# Mutants of a nanobody against a bacterial hemerythrin-like protein

The starting design is a 126-residue nanobody (VHH) that sits against a helical surface and the N-terminal loop of its target, a bacterial hemerythrin-like domain-containing protein.

Target sequence: MDYLEWTKDLDTGVDVIDKQHRRIVDYINQLVDATETGDNESISDVFDGLIDYTITHFTFEEGLQDKAGYEFRSAHQRVHKVFIKKLGEYKKDFDDGNVDAVLQVNRMLRNWLINHIKNDDADYVPAVQKMLGTEKKSGWLSRSLGKFFGGSDA

Starting nanobody: QVQLQESGGGLVQAGGSLRLSCAASGRTSSIYTMGWYRQAPGKEREFVATIFRRYPPDYADSVKGRFTISRDNAKNTVYLQMNSLKPEDTAVYYCAAARLSYRYSGSRDEESYDYWGQGTQVTVSS

Folding the sequences together gives this model.
């Protein structure tokens, strides 16, 4: 399995989202590294970490969209739900002994994530940037980041 | 857990060389990123170099071209070859390791690293 390479055209321009997207890419590539060791416990731990981080990221992102009044937030949430369901199915397949599930997840993530970032996430950027500019003095972003990403050891 | 032990520090004249070693023990299969940091007296700890499993190493601008990070996977050991040493390289050098791969998401951030060694003193005299 090859690494997914980060390119600057994946930057949405929303710094906190771009950092989270970079961490998802690092998780995807860590899953590749884990498969090279052949240790199923290590693979399962990285797989769980990827799933947990992706769910947290999607929920945070949806919160930005809600706060910004993004017109298509419901359609975006449905896309997230479908993707999370597929991740869960691949994790179950892996836990049931289907080692090909990791290859299938890697292929799906490479194709889906790039298109999602470039098309779906880019669409909300103007609304979210406007909202973040307005909320700069309130400290809202720092509190939201703390709510979703503070204190977790997984 | 993981334990890190640095060695190879010492006193050297400006222009000289030293090779630092960091041996990892314990649950080393959980380590995906390793690096070196340093702290001079009265200063904050600063990034020196990071090594990844597949990516080219990353270096602080102040050491690029003079220092080389490398590893021996069979021994779970990371090295820092330090050439053309200067008095400003005088510091305690710390080995660090992370349970996550951090190529794109903060390999230079101290908070990314879960395990730290006790440090080894490097002193470069004029």
């Amino acid at each position: 399995m090859d690494y997914l390479e980060w390119t600057k055209d994946l930057d949405t321009g929303v710094d906190v989202i771009d950092k989270q997207h970079r961490r998802i890419v690092d998780y995807i590539n860590q899953l590749v590294d884990a498969t090279e060791t052949g240790d199923n416990e290590s693979i399962s731990d990285v797989f769980d970490g990827l799933i947990d981080y992706t769910i947290t990221h999607f929920t945070f992102e949806e919160g930005l969209q809600d706060k910004a009044g993004y017109e298509f937030r419901s359609a975006h949430q449905r896309v997230h739900k479908v993707f999370i369901k597929k991740l869960g199915e691949y994790k179950k397949d892996f836990d049931d002994g289907n080692v090909d599930a990791v290859l299938q997840v890697n292929r799906m993530l490479r194709n889906w994530l790039i298109n999602h970032i470039k098309n779906d996430d880019a669409d909300y950027v103007p609304a979210v940037q406007k909202m973040l500019g307005t909320e700069k003095k309130s400290g809202w972003l720092s509190r939201s980041l703390g709510k979703f990403f503070g204190g977790s050891d997984a | 857990q993981v334990q890190l032990q640095e060695s190879g520090g010492g006193l050297v004249q400006a222009g000289g060389s030293l090779r630092l070693s960091c041996a990892a023990s314990g649950r080393t299969s959980s380590i995906y990123t390793m690096g070196w940091y340093r702290q001079a007296p009265g200063k904050e700890r600063e990034f020196v170099a990071t090594i990844f499993r597949r990516y080219p190493p990353d270096y602080a601008d102040s050491v690029k071209g003079r220092f080389t990070i490398s590893r021996d996977n069979a021994k779970n050991t990371v090295y820092l070859q330090m050439n053309s040493l200067k008095p400003e390289d005088t510091a305690v050098y710390y080995c660090a390791a992370a349970r996550l791969s951090y190529r794109y998401s903060g390999s230079r951030d101290e908070e990314s690293y879960d395990y730290w060694g006790q440090g080894t003193q490097v002193t470069v005299s004029s």

Numbering runs sequentially along each chain and follows no antibody scheme. In CDR1, R27 forms salt bridges with target E41 and D45, and Y32 rests on target Q30 and D33. CDR2 faces the target's N-terminus along with its N29, D33 and E36. CDR3 follows the target helix from R22 to Q30 and reaches target W6.

All structures and outcomes here are computed, and none is measured. Each mutant is made from the best design so far, called the template, and compared with it.

## Y102A

Binder Y102, in CDR3, leans against target R23. Should Y102A be adopted, the target is predicted to be held far more tightly.

A102 only grazes target D26. Binder L100 gains contact with that same aspartate, while binder R99 loses its backbone hydrogen bond to target Q30. Alanine adds little itself, so removing the bulky ring may let the loop settle better on the helix. Y102A becomes the template.

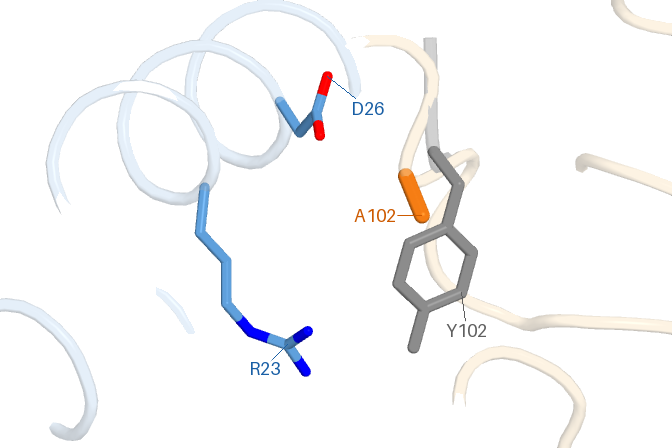
Y102A beside target R23 and D26, with the old side chain gray, the new one orange and target residues blue. Here and below, any dashes link polar atoms that lie close in one sampled model; a bond that most other predictions lack is treated as absent in the text.

## R103V

Binder R103, in CDR3, hydrogen-bonds to target D26 through its backbone. Here R103V sharply lowers predicted binding.

The mutant cannot be placed reliably on the target. Since the original bond uses the main chain, one possibility is that β-branched valine disfavors the loop shape that presents it. The template keeps R103.

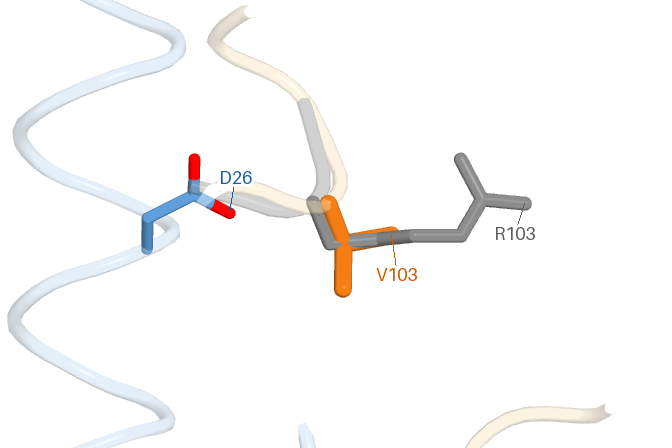
R103V, shown with target D26.

## R54Y

Binder R54, in CDR2, forms salt bridges with target D33 and E36, lies against target Y3 and hydrogen-bonds to the backbone of target M1. In the presence of R54Y, modelled binding appears greatly diminished.

No dependable binding arrangement emerges. Tyrosine is large but uncharged, and probably cannot link the acidic pair to the target's N-terminus as arginine does. The mutation is dropped.

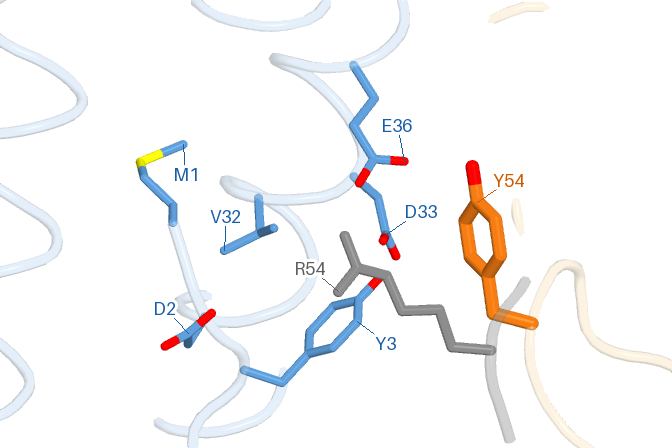
R54Y among target M1, Y3, D33 and E36.

## S30E

Binder S30, in CDR1, has no persistent contact with the target. S30E: a far worse binder, by prediction.

E30 finds no steady partner either, but the nanobody shifts and its Y32 loses contact with target A34. The direct contacts do not explain this, though repulsion from the acidic surface around target D39 is plausible. The template is unchanged.

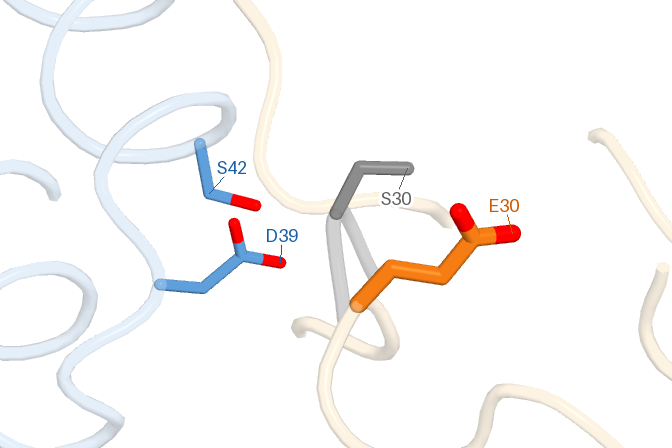
S30E, shown with target D39 and S42.

## Y32E

In the template, binder Y32 of CDR1 covers target Q30, D33 and A34. What Y32E produces is much weaker computed binding.

E32 still meets target Q30 and D33, but leaves A34 and brings a negative charge close to D33. Binder R99 regains its backbone bond to target Q30 as binder S101 loses its own. Losing the ring probably hurts, with repulsion adding to the cost. Y32 stays.

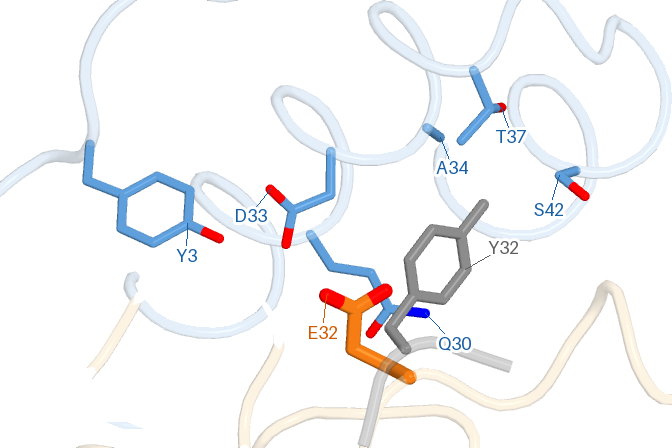
Y32E near target Q30, D33 and A34.

## R54A

This mutation trims binder R54, the partner of target M1, Y3, D33 and E36, to a methyl side chain. Bearing R54A, the nanobody is expected to bind far less strongly.

Its position on the target becomes uncertain. Alanine has neither the reach nor the charge of arginine, which suggests that those interactions help anchor CDR2. The template retains R54.

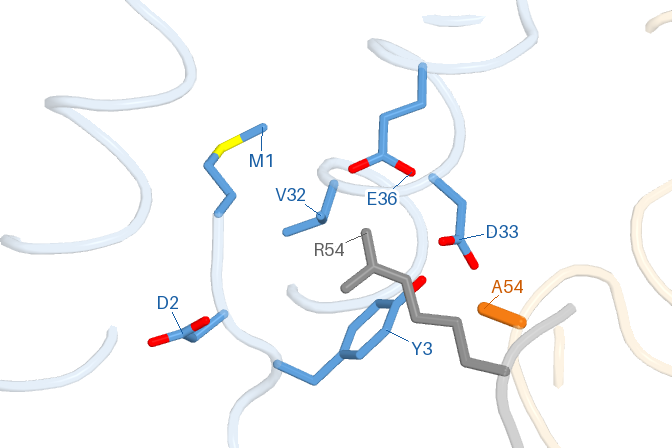
R54A with target M1, Y3, D33 and E36.

## S101R

Binder S101, in CDR3, makes a backbone hydrogen bond to target Q30. Should S101R be adopted, the target is predicted to be held more weakly.

R101 keeps that bond, touches target Y3, N29 and Q30, and forms salt bridges with target D26 and D33. However, binder R54 loses its bridge to target D33, binder Y55 its bond to target N29, and binder L100 its contact with target D26. The new arginine seems to compete for partners already in use, and it is not kept.

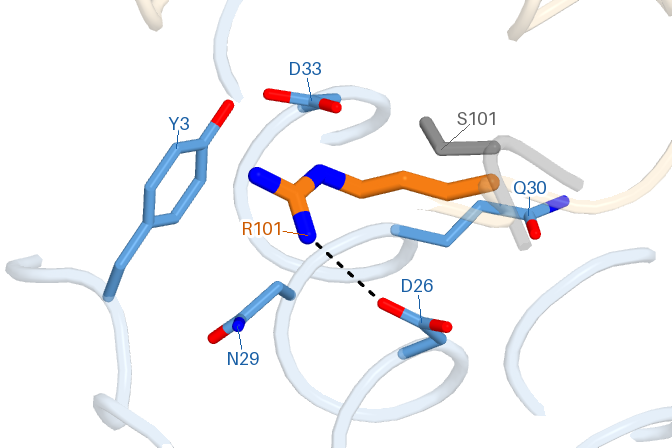
S101R among target Y3, D26, N29, Q30 and D33.

## Y32S

Serine replaces binder Y32, whose ring rests on target Q30, D33 and A34. Here Y32S lowers computed binding by a wide margin.

The prediction gives no trustworthy placement. Serine keeps a hydroxyl but is presumably too short to cover this stretch of helix. The template stands.

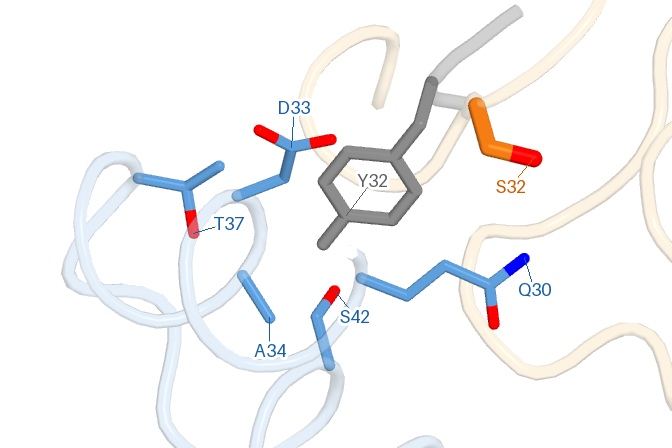
Y32S beside target Q30, D33 and A34.

## Y104N

Binder Y104, in CDR3, nestles among target E5, W6, R22, V25 and D26. It hydrogen-bonds to the backbone of target W6, and its own backbone bonds to target D26. In the presence of Y104N, predicted binding appears severely diminished.

The mutant has no well-defined docking position. Asparagine can form hydrogen bonds, but probably cannot fill the space between the target's helix and N-terminal loop. Y104 is retained.

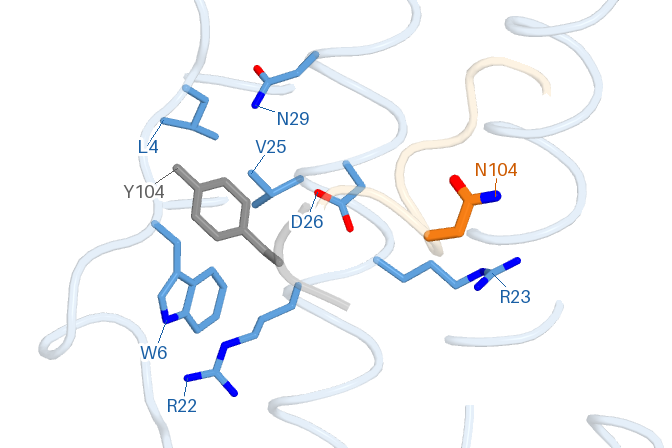
Y104N laid onto the template's pose, with target W6, R22, V25 and D26.

## Y55F

Binder Y55, in CDR2, sits against target Y3 and hydrogen-bonds to target N29. Y55F: a worse predicted binder.

F55 preserves the contact with target Y3 but loses the bond to N29. Only the hydroxyl is removed, so that bond likely contributes. Binder R27 also loses its salt bridge to target E41, for no evident reason. The mutation is set aside.

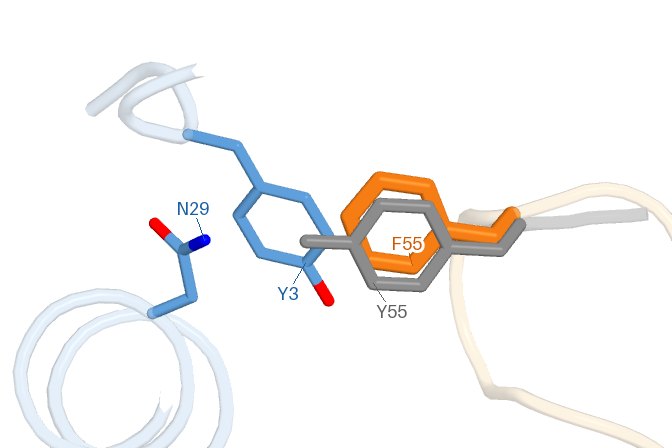
Y55F next to target Y3 and N29.

## Y32L

An aliphatic side chain replaces binder Y32 where it meets target Q30, D33 and A34. What Y32L produces is much weaker modelled binding.

L32 reaches target Q30 and D33 but misses A34. Binder R53 gains salt bridges to target D33 and E36, yet these do not rescue the mutant. Hydrophobicity alone seems a poor substitute for tyrosine's flat shape and reach. The template keeps Y32.

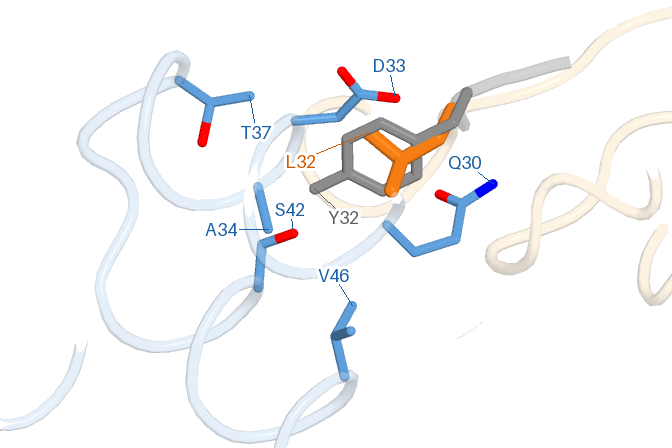
Y32L with target Q30, D33, A34 and V46.

## S101L

Leucine replaces binder S101, which engages target Q30 only through a backbone hydrogen bond. Bearing S101L, the nanobody is expected to bind more strongly.

L101 keeps the bond and fits against target N29 and Q30, while binder R99 recovers its backbone bond to Q30. Binder L100 gives up contact with target D26 and Q30, and binder S105 with target R22. Unlike arginine, leucine appears to fill this space without taking polar partners from CDR2. Y102A/S101L becomes the template.

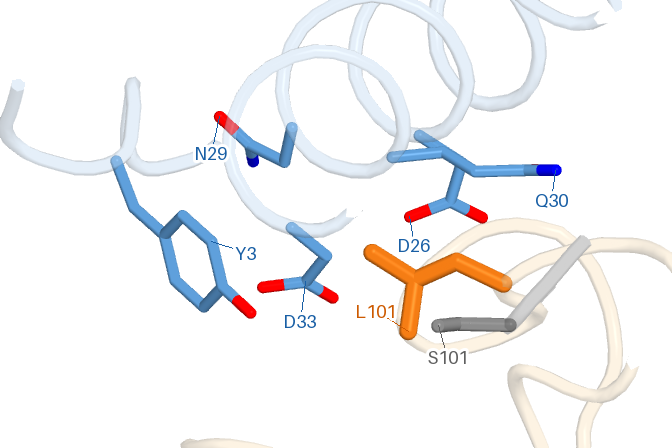
S101L among target Y3, D26, N29, Q30 and D33.

## S105K

Binder S105, in CDR3, touches target R23 and hydrogen-bonds to target D26 through both backbone and side chain. Here S105K greatly lowers predicted binding.

No reliable complex is obtained. Lysine might seem suited to an aspartate, but it is probably too long to copy serine's close bond, and it brings positive charge toward target R22 and R23. S105 stays.

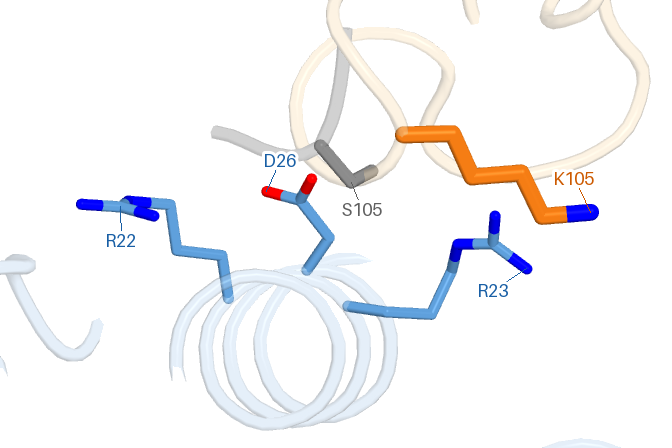
S105K laid onto the template's pose, with target R22, R23 and D26.

## R99T

Binder R99, in CDR3, makes a backbone hydrogen bond to target Q30. R99T: a far worse binder, as computed.

How the mutant sits is unresolved, and a backbone contact alone does not explain why the side chain matters. Threonine is β-branched and may alter the shape of CDR3. The template is unchanged.

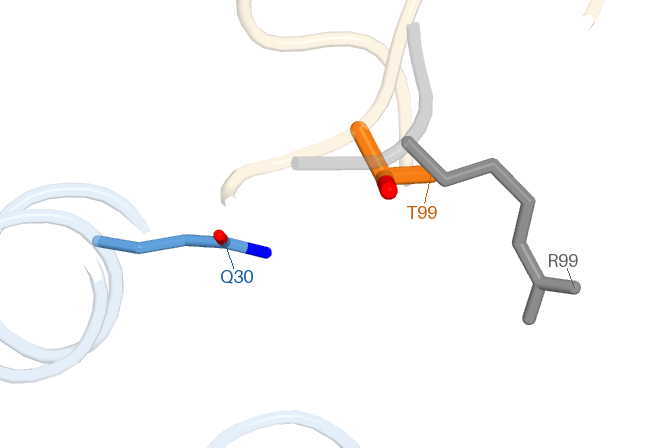
R99T laid onto the template's pose, with target Q30.

## Y32W

In the current template, binder Y32 contacts target Q30, D33, A34 and V46. What Y32W produces is far weaker predicted binding.

W32 touches the same residues, so the contacts leave the loss unexplained. The larger indole may fit less comfortably, or tyrosine's hydroxyl may matter in some less visible way. The mutation is not carried forward.

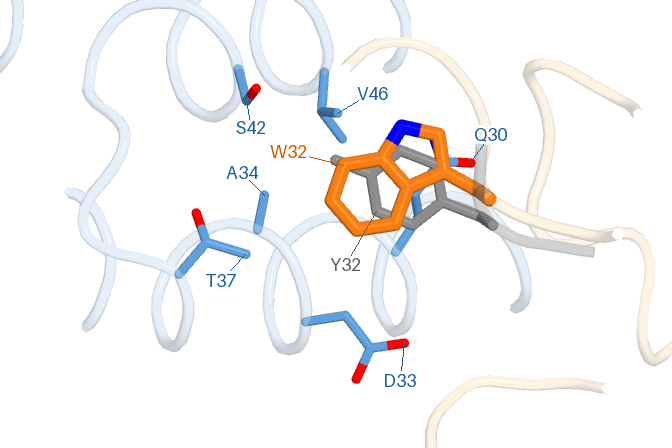
Y32W against target Q30, D33, A34 and V46.

## R54Q

Glutamine replaces binder R54, which still links target M1 and Y3 with target D33 and E36. Bearing R54Q, the nanobody is expected to bind much less strongly.

The nanobody shifts, and Q54 merely brushes target Y3, D33 and E36. As with tyrosine and alanine, a neutral side chain apparently cannot stand in for the long, charged arginine. The template keeps R54.

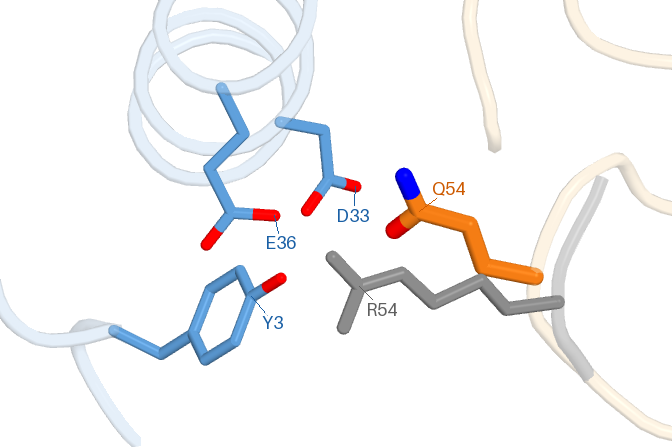
R54Q with the template laid onto the mutant's pose, showing target Y3, D33 and E36.

## S101L/Y102A and what the target wants

The best design overall carries S101L/Y102A. It is predicted to bind far better than the start, with moderate confidence in the modelled interface.

Final nanobody: QVQLQESGGGLVQAGGSLRLSCAASGRTSSIYTMGWYRQAPGKEREFVATIFRRYPPDYADSVKGRFTISRDNAKNTVYLQMNSLKPEDTAVYYCAAARLLARYSGSRDEESYDYWGQGTQVTVSS

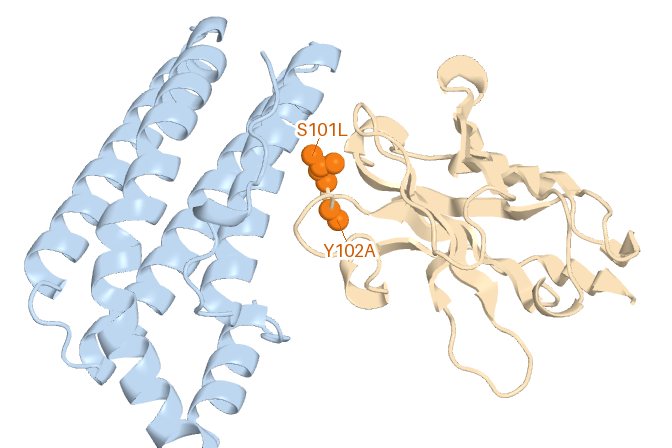
The whole final complex, with the target pale blue, the binder pale orange and the S101L/Y102A side chains as orange spheres.

The predictions favor a binder that follows the target helix through D26, Q30 and D33 while also holding the N-terminal loop. In CDR2, they favor arginine at 54 for target D33 and E36, and tyrosine at 55, whose hydroxyl reaches target N29. In CDR1, tyrosine at 32 is preferred over acidic, small, aliphatic and larger aromatic replacements.

In CDR3, the favored pattern is leucine at 101 against target N29 and Q30, a small alanine at 102, tyrosine at 104 beside target W6, and serine at 105 bonded to target D26. Binder R99 and R103 supply backbone hydrogen bonds and fare much better than the β-branched residues tried there.

The predictions argue against acidic residues at binder positions 30 and 32, and against neutralizing binder R54. Yet added positive charge is no general remedy on this acidic surface, since arginine at binder 101 and lysine at 105 both reduce predicted binding. New contacts seem most useful when they leave the existing salt bridges and hydrogen bonds in place.